Client: Which surface of the target does the binder cover?

Consultant: The target is a UPF0506 domain-containing protein from Digenea, possibly just one domain of it. The site spans short strands and neighbouring loops, mixing charged side chains with aromatic and aliphatic ones.

Client: The target sequence is: MQFTQTTSIFTALLMLLVVSNTERCGQLGEKCSRFYKDQLPCCWPNKCQQVDEYTGKCVTCIKTDEFCVDSSECCSKSCHLYLCT

The binder, a nanobody numbered sequentially along its chain, starts as: QVQLVESGGGLVQPGGSLRLSCVASGFTISSYIFNWFRQAPGKEREFVAGVIAFLDRTYYADSVKGRFTVSRDDAKNTVYLQMNSLKPEDTGVYYCKRSGLTSPLILWGQGTQVTVSS

The predicted pose of the binder on its target:
Amino acid sequence: MQFTQTTSIFTALLMLLVVSNTERCGQLGEKCSRFYKDQLPCCWPNKCQQVDEYTGKCVTCIKTDEFCVDSSECCSKSCHLYLCT
Amino acid sequence: QVQLVESGGGLVQPGGSLRLSCVASGFTISSYIFNWFRQAPGKEREFVAGVIAFLDRTYYADSVKGRFTVSRDDAKNTVYLQMNSLKPEDTGVYYCKRSGLTSPLILWGQGTQVTVSS
Repeated sequence: MQFTQTTSIFTALLMLLVVSNTERCGQLGEKCSRFYKDQLPCCWPNKCQQVDEYTGKCVTCIKTDEFCVDSSECCSKSCHLYLCT
Repeated sequence: QVQLVESGGGLVQPGGSLRLSCVASGFTISSYIFNWFRQAPGKEREFVAGVIAFLDRTYYADSVKGRFTVSRDDAKNTVYLQMNSLKPEDTGVYYCKRSGLTSPLILWGQGTQVTVSS
């Protein structure tokens, strides 16, 4: 008595490539940038604290006397003259 | 070893001028953000002026606008504060600060005394 084994090769498209389309954002403490058009944003609600031309870090809020462009970025909720006040 | 060292402070009469220098060591100033602060005895430290070096953008507190100018010399790795039309209320210790993510990376100079008095 003989039996035959058949194997199916699943040739569906590589669905793994589709899963990789998610836009990346930085987690707390990770790298970010705001000065280039290929910006690496922080995941909401974290803010990108930029410390030099190329370097930023995702923080919960930007401390007083540090660089900002918008008041919502500051721990104080106040940005004036590029400084959290 | 990274550091900022201020100099150029002194005693000057009202209406006089001084130029402060902030010399950077261990890093190149062209990619950073710098601020000048000042503190008078018994008062809180206050913002004076700043520069975003890589954008060449300067900005000033209302109390000094039109009298003070921030400039740089990248070859000397130095940020300057030109102070003109000095008033007694400009008296204090002036500090240069570089932005950073944490205390070890946030740099402050030691300060330089400016006294405006007749």

Consultant: The model cannot place that starting design with confidence. All structures here are computed, and each outcome reflects how a predicted interface is rated, with nothing measured.

Client: What does the first step, Y59P in CDR2 with G100N in CDR3, do?

Consultant: It scores below the start, which remains the working design. Neither has a reliable pose, so contacts cannot explain the difference.

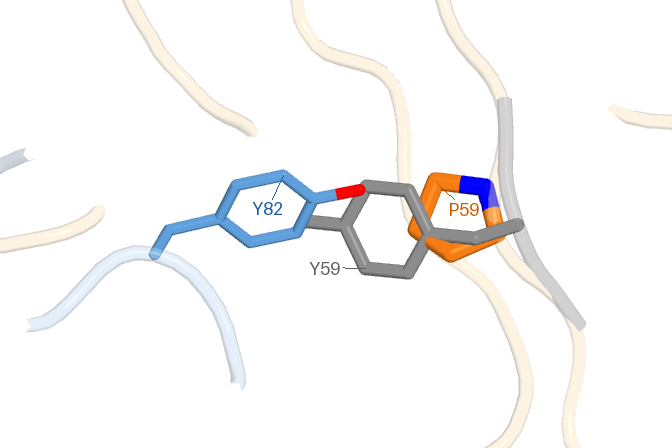
Y59P near target Tyr82, with the old binder laid onto the new pose; close-ups show old side chains in gray, new ones in orange and target residues in blue. Here and below, any dashes link polar atoms that lie close in one sampled model; the text follows the consensus of the predictions, so the two can differ.

Client: What about Y32F in CDR1 with R57I in CDR2?

Consultant: That is a better predicted binder and becomes the working design. A credible pose emerges, with binder Phe32 against target Asp52 and binder Ile57 grazing target Tyr82. Both edits remove polar groups, but their effects cannot be separated.

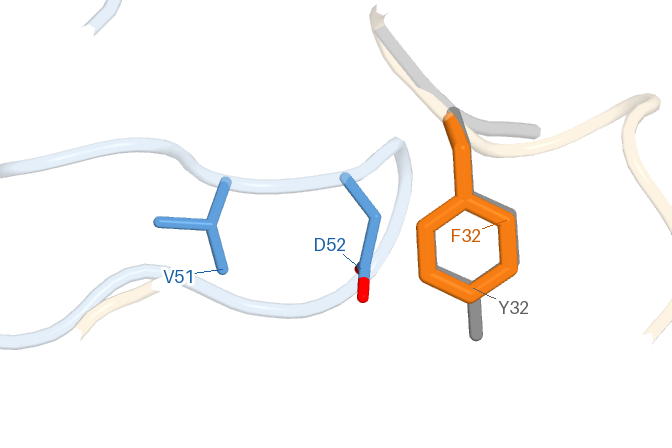
Y32F with target Val51 and Asp52.

Client: And G100K?

Consultant: It scores far below the working design. Binder Gly100 lightly touches target Gln49, Val51 and Glu66, whereas lysine leaves no dependable pose. A long, charged side chain may not fit here, despite the acid nearby.

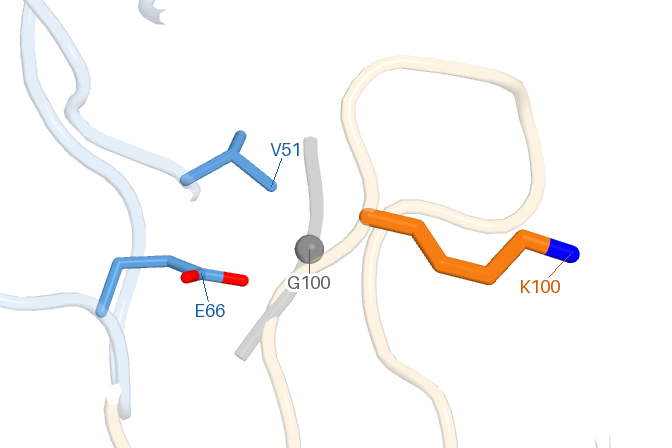
G100K with target Val51 and Glu66.

Client: Suppose F32H is paired with G100N.

Consultant: The pair is expected to enhance affinity, and both edits carry forward. Binder His32 still rests against target Asp52, and its polar ring adds a hydrogen bond that phenylalanine cannot make. Binder Asn100 forms backbone hydrogen bonds to target Gln49 and Glu66, where glycine only brushed them. Binder Ser31 loses a hydrogen bond to target Glu53. Neither edit can claim the gain alone.

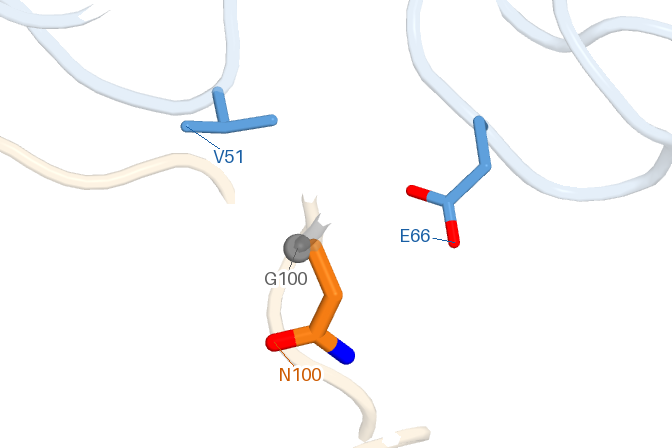
G100N with target Val51 and Glu66.

Client: How do Y59R and L101I fare?

Consultant: That variant is less likely to bind, by the model. Like the tyrosine, binder Arg59 lies against target Leu81 and Tyr82, and it adds a hydrogen bond to the Leu81 backbone. But binder Leu101 meets target Val51 and Lys57, while Ile101, branched closer to its backbone, holds no lasting contact. Binder Ser31 and Asn35 also slip off target Tyr54 and Leu83, respectively. The lost packing may outweigh the new bond.

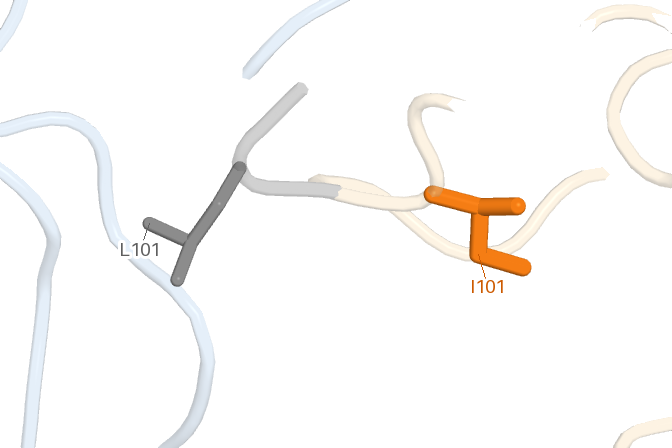
L101I, with the old binder laid onto the new pose and no target residue close enough to draw.

Client: What happens with F54L and K97R?

Consultant: They give a much poorer predicted binder, with no trustworthy pose. In the working design, binder Phe54 sits against target Phe35, Asp52 and Glu53. Binder Lys97 forms a salt bridge with target Glu66, rests on Asp65 and hydrogen-bonds to its backbone. One edit removes a ring and the other reshapes a charged tip, so either could be responsible.

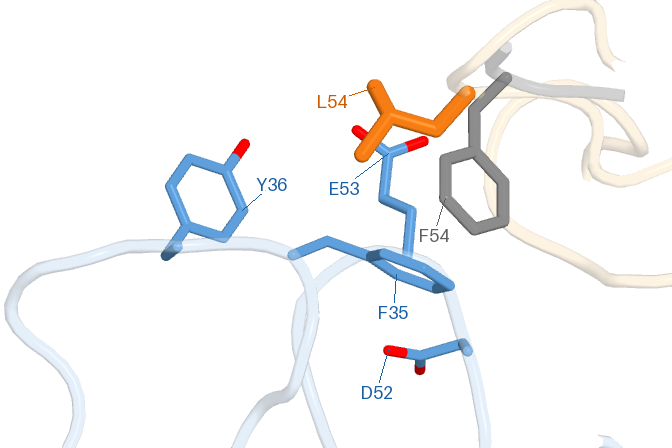
F54L with target Phe35, Tyr36, Asp52 and Glu53.

Client: And F54S with N100R?

Consultant: These are expected to reduce affinity sharply, and the pose becomes uncertain. Serine offers little to replace the binder's ring against target Phe35. Arginine, like lysine earlier, may be too long where binder Asn100 bonds to target Gln49 and Glu66. Both explanations remain possible.

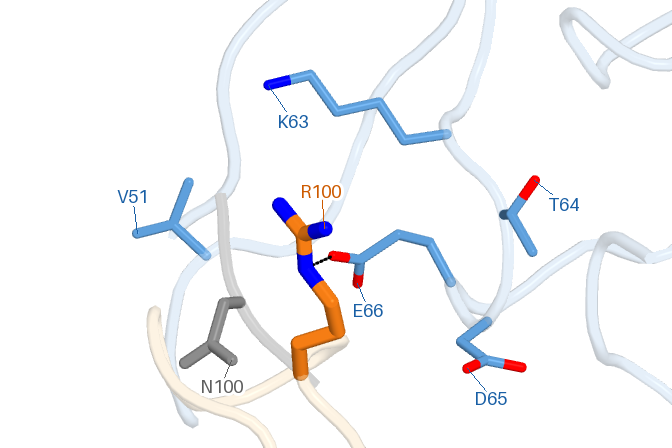
N100R with target Val51, Lys63, Thr64, Asp65 and Glu66.

Client: What does S99Y do on its own?

Consultant: By the model, it makes binding far less likely. The binder's small Ser99 nestles against target Val51, and with tyrosine no convincing pose remains. I infer that the spot lacks room for a ring.

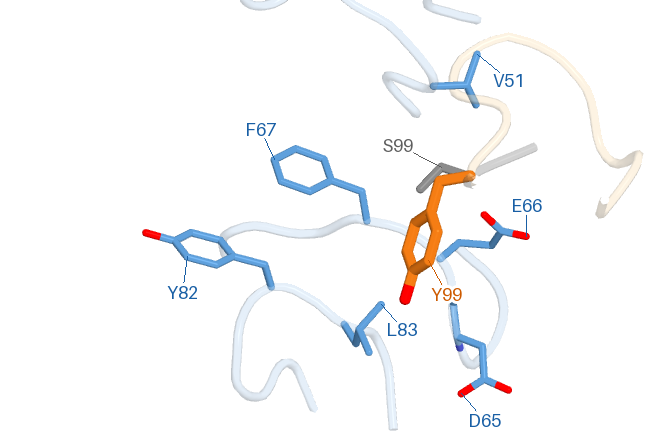
S99Y laid onto the earlier design's pose, with target Val51, Asp65, Glu66, Phe67, Tyr82 and Leu83.

Client: How about I57V with Y59R?

Consultant: This scores far below the working design and cannot be placed reliably. Binder Ile57 only skims target Tyr82, while Tyr59 lies against both Leu81 and Tyr82. Arg59 held a pose earlier with a different partner edit, so the contacts do not readily explain a drop this large.

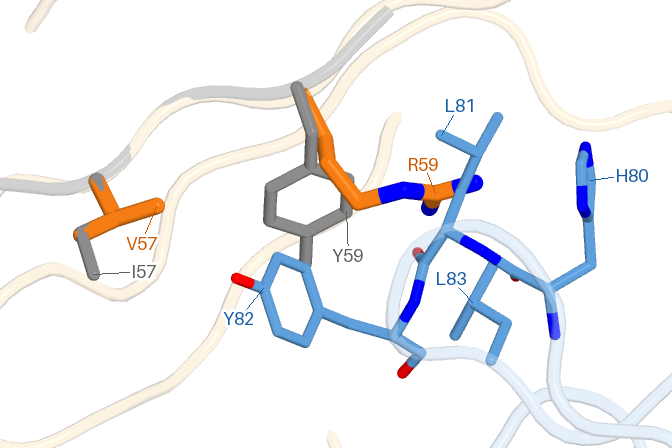
Y59R and I57V laid onto the earlier design's pose, with target His80, Leu81, Tyr82 and Leu83.

Client: What does L101F do?

Consultant: It yields a much better predicted binder, which becomes the working design. Binder Phe101 keeps leucine's contacts with target Val51 and Lys57 and extends to Gln49, Thr55 and Gly56. A broad, flat ring probably suits this strand surface, where glycine leaves the backbone accessible. As a lone edit, it earns the credit.

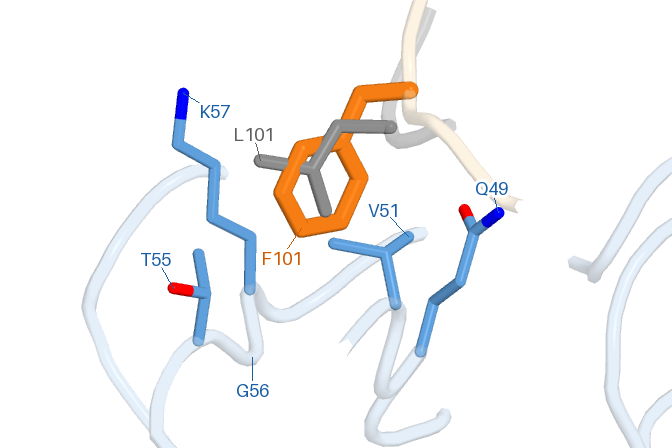
L101F with target Gln49, Val51, Thr55, Gly56 and Lys57.

Client: And Y59I with F101L?

Consultant: Together they are expected to reduce affinity greatly, and confidence in the pose is lost. Leu101 gives up the binder's ring on the target strands, yet the previous working design held a pose with it. That suggests isoleucine also replaces binder Tyr59 poorly against target Leu81 and Tyr82.

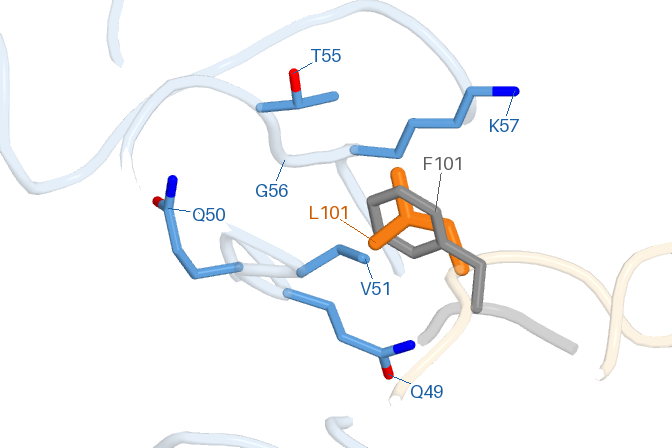
F101L with target Gln49, Gln50, Val51, Thr55, Gly56 and Lys57.

Client: What about F101A alone?

Consultant: It scores far below the working design. Binder Ala101 still touches target Gln49 and Lys57 but loses Val51, Thr55 and Gly56. Elsewhere, binder His32 loses its hydrogen bond to target Asp52, while binder Ser31 and Ser99 come away from target Tyr54 and Val51. The ring may therefore steady the wider interface.

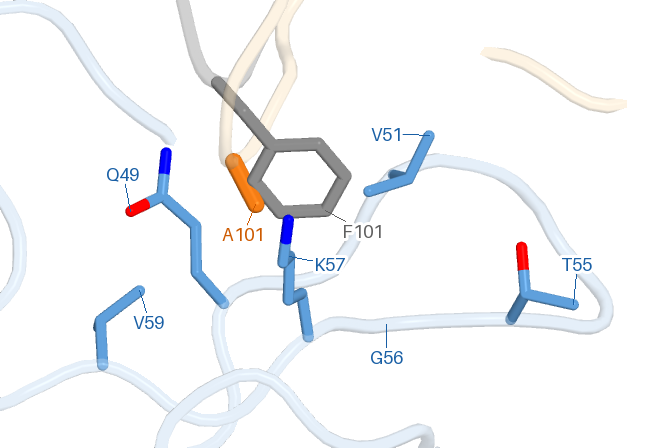
F101A with target Gln49, Val51, Thr55, Gly56, Lys57 and Val59.

Client: How does F54Y with Y59V turn out?

Consultant: The variant is far less likely to bind, by the model, and has no settled pose. The added hydroxyl might crowd target Phe35, Asp52 and Glu53, or valine might fall short of target Leu81 and Tyr82. This step cannot distinguish the two.

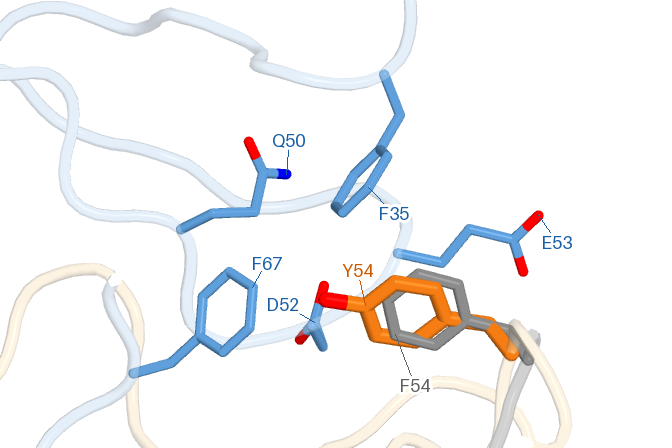
F54Y laid onto the earlier design's pose, with target Phe35, Gln50, Asp52, Glu53 and Phe67.

Client: And F54L with F101L?

Consultant: That is a much poorer predicted binder, without a credible pose. Only binder Leu54 separates it from the previous working design, which had one. So leucine apparently cannot stand in for the flat ring against target Phe35, Asp52 and Glu53.

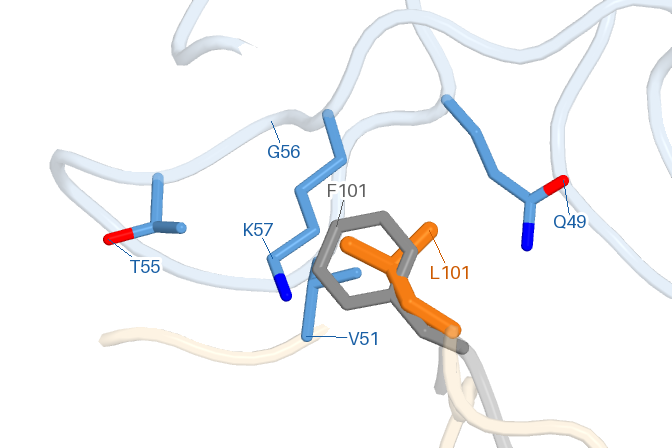
F101L with target Gln49, Val51, Thr55, Gly56 and Lys57.

Client: What if H32Y accompanies F101L?

Consultant: The result scores far below the working design. Binder Tyr32 leans on target Val51 and Asp52 but lacks histidine's hydrogen bond, and binder Leu101 retreats to target Val51 and Lys57. Binder Ser31 also leaves target Tyr54. Binder Lys97 gains packing on target Asp65, and binder Ser99 a hydrogen bond to the target's Val51 backbone, evidently without compensating.

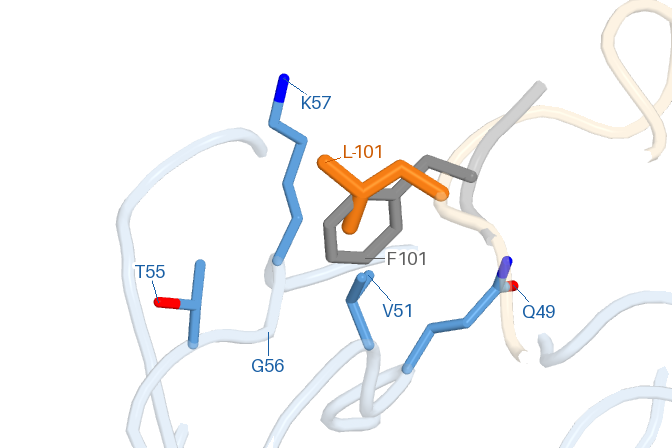
F101L beside target Gln49, Val51, Thr55, Gly56 and Lys57.

Client: What comes of L55G with Y59N?

Consultant: A large reduction in affinity is expected, and the model cannot seat the binder confidently. Its Leu55 covers target Phe35, and its Tyr59 covers target Leu81 and Tyr82. Both edits strip nonpolar surface from those contacts, so each may contribute.

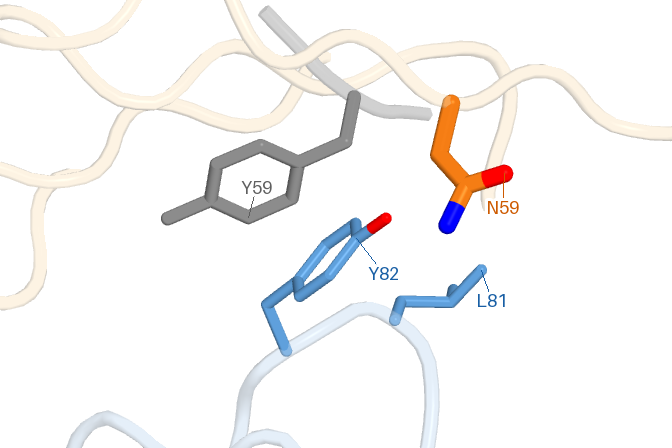
Y59N with target Leu81 and Tyr82.

Client: And S99R with P104G?

Consultant: They make binding far less likely, by the model, with no reliable pose. Arginine may crowd target Val51 where binder Ser99 fits, as tyrosine seemed to. Binder Pro104 has no consistent target contact, but glycine could loosen CDR3.

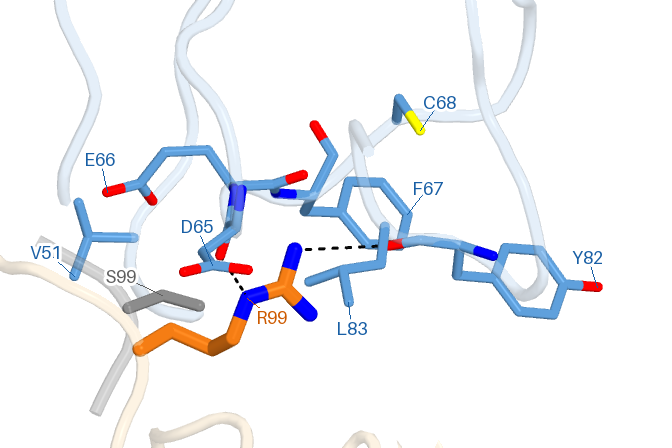
S99R with target Val51, Asp65, Glu66, Phe67, Cys68, Tyr82 and Leu83.

Client: What about I33Y, in CDR1?

Consultant: It is a much poorer predicted binder. Binder Ile33 fits against target Phe67, and tyrosine leaves the pose unresolved, possibly because its longer, polar-tipped side chain overfills that space.

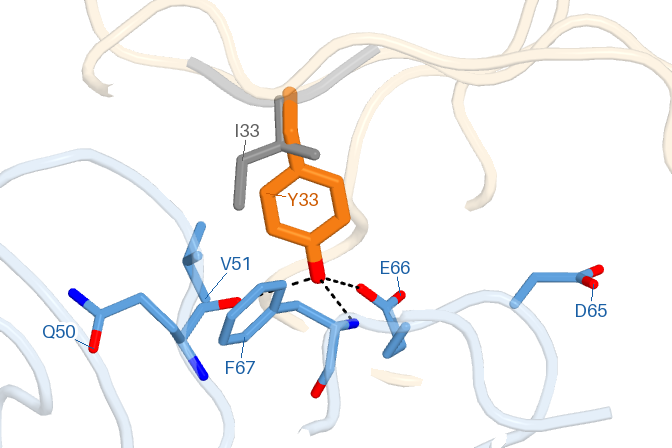
I33Y with target Gln50, Val51, Asp65, Glu66 and Phe67.

Client: Which design is best overall?

Consultant: The one carrying Y32H, R57I, G100N and L101F. It scores far above the start, though its predicted interface is only moderately confident. Its sequence is: QVQLVESGGGLVQPGGSLRLSCVASGFTISSHIFNWFRQAPGKEREFVAGVIAFLDITYYADSVKGRFTVSRDDAKNTVYLQMNSLKPEDTGVYYCKRSNFTSPLILWGQGTQVTVSS

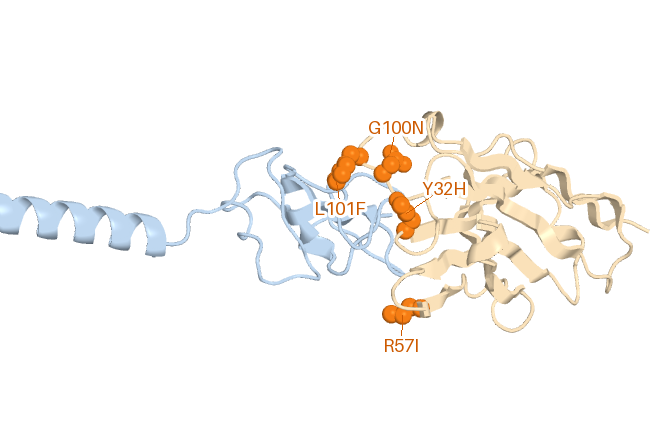
The final complex, with the target pale blue, the binder pale orange and side chains that differ from the start as orange spheres.

Client: So what does this target want from a binder?

Consultant: The predictions favor phenylalanine at binder position 101, spread over target Gln49, Val51 and Thr55 to Lys57, and at position 54, joining binder Leu55 on target Phe35. They also favor nonpolar cover for target Phe67 and Leu81 to Leu83, supplied by binder Ile33, Ile52 and Tyr59 and framework Phe37 and Phe47.

The target's acids have polar partners: binder His32 for Asp52, Lys97 for Asp65 and Glu66, and Asn100 for backbone bonding to Glu66 and Gln49. Binder Ser31 pairs backbone to backbone with target Glu53. Those particular choices are less certain, since none is tested alone.

The predictions argue against bulk at binder position 99, tyrosine at 33, long basic side chains at 100, and giving up the rings at 54, 101 and probably 59.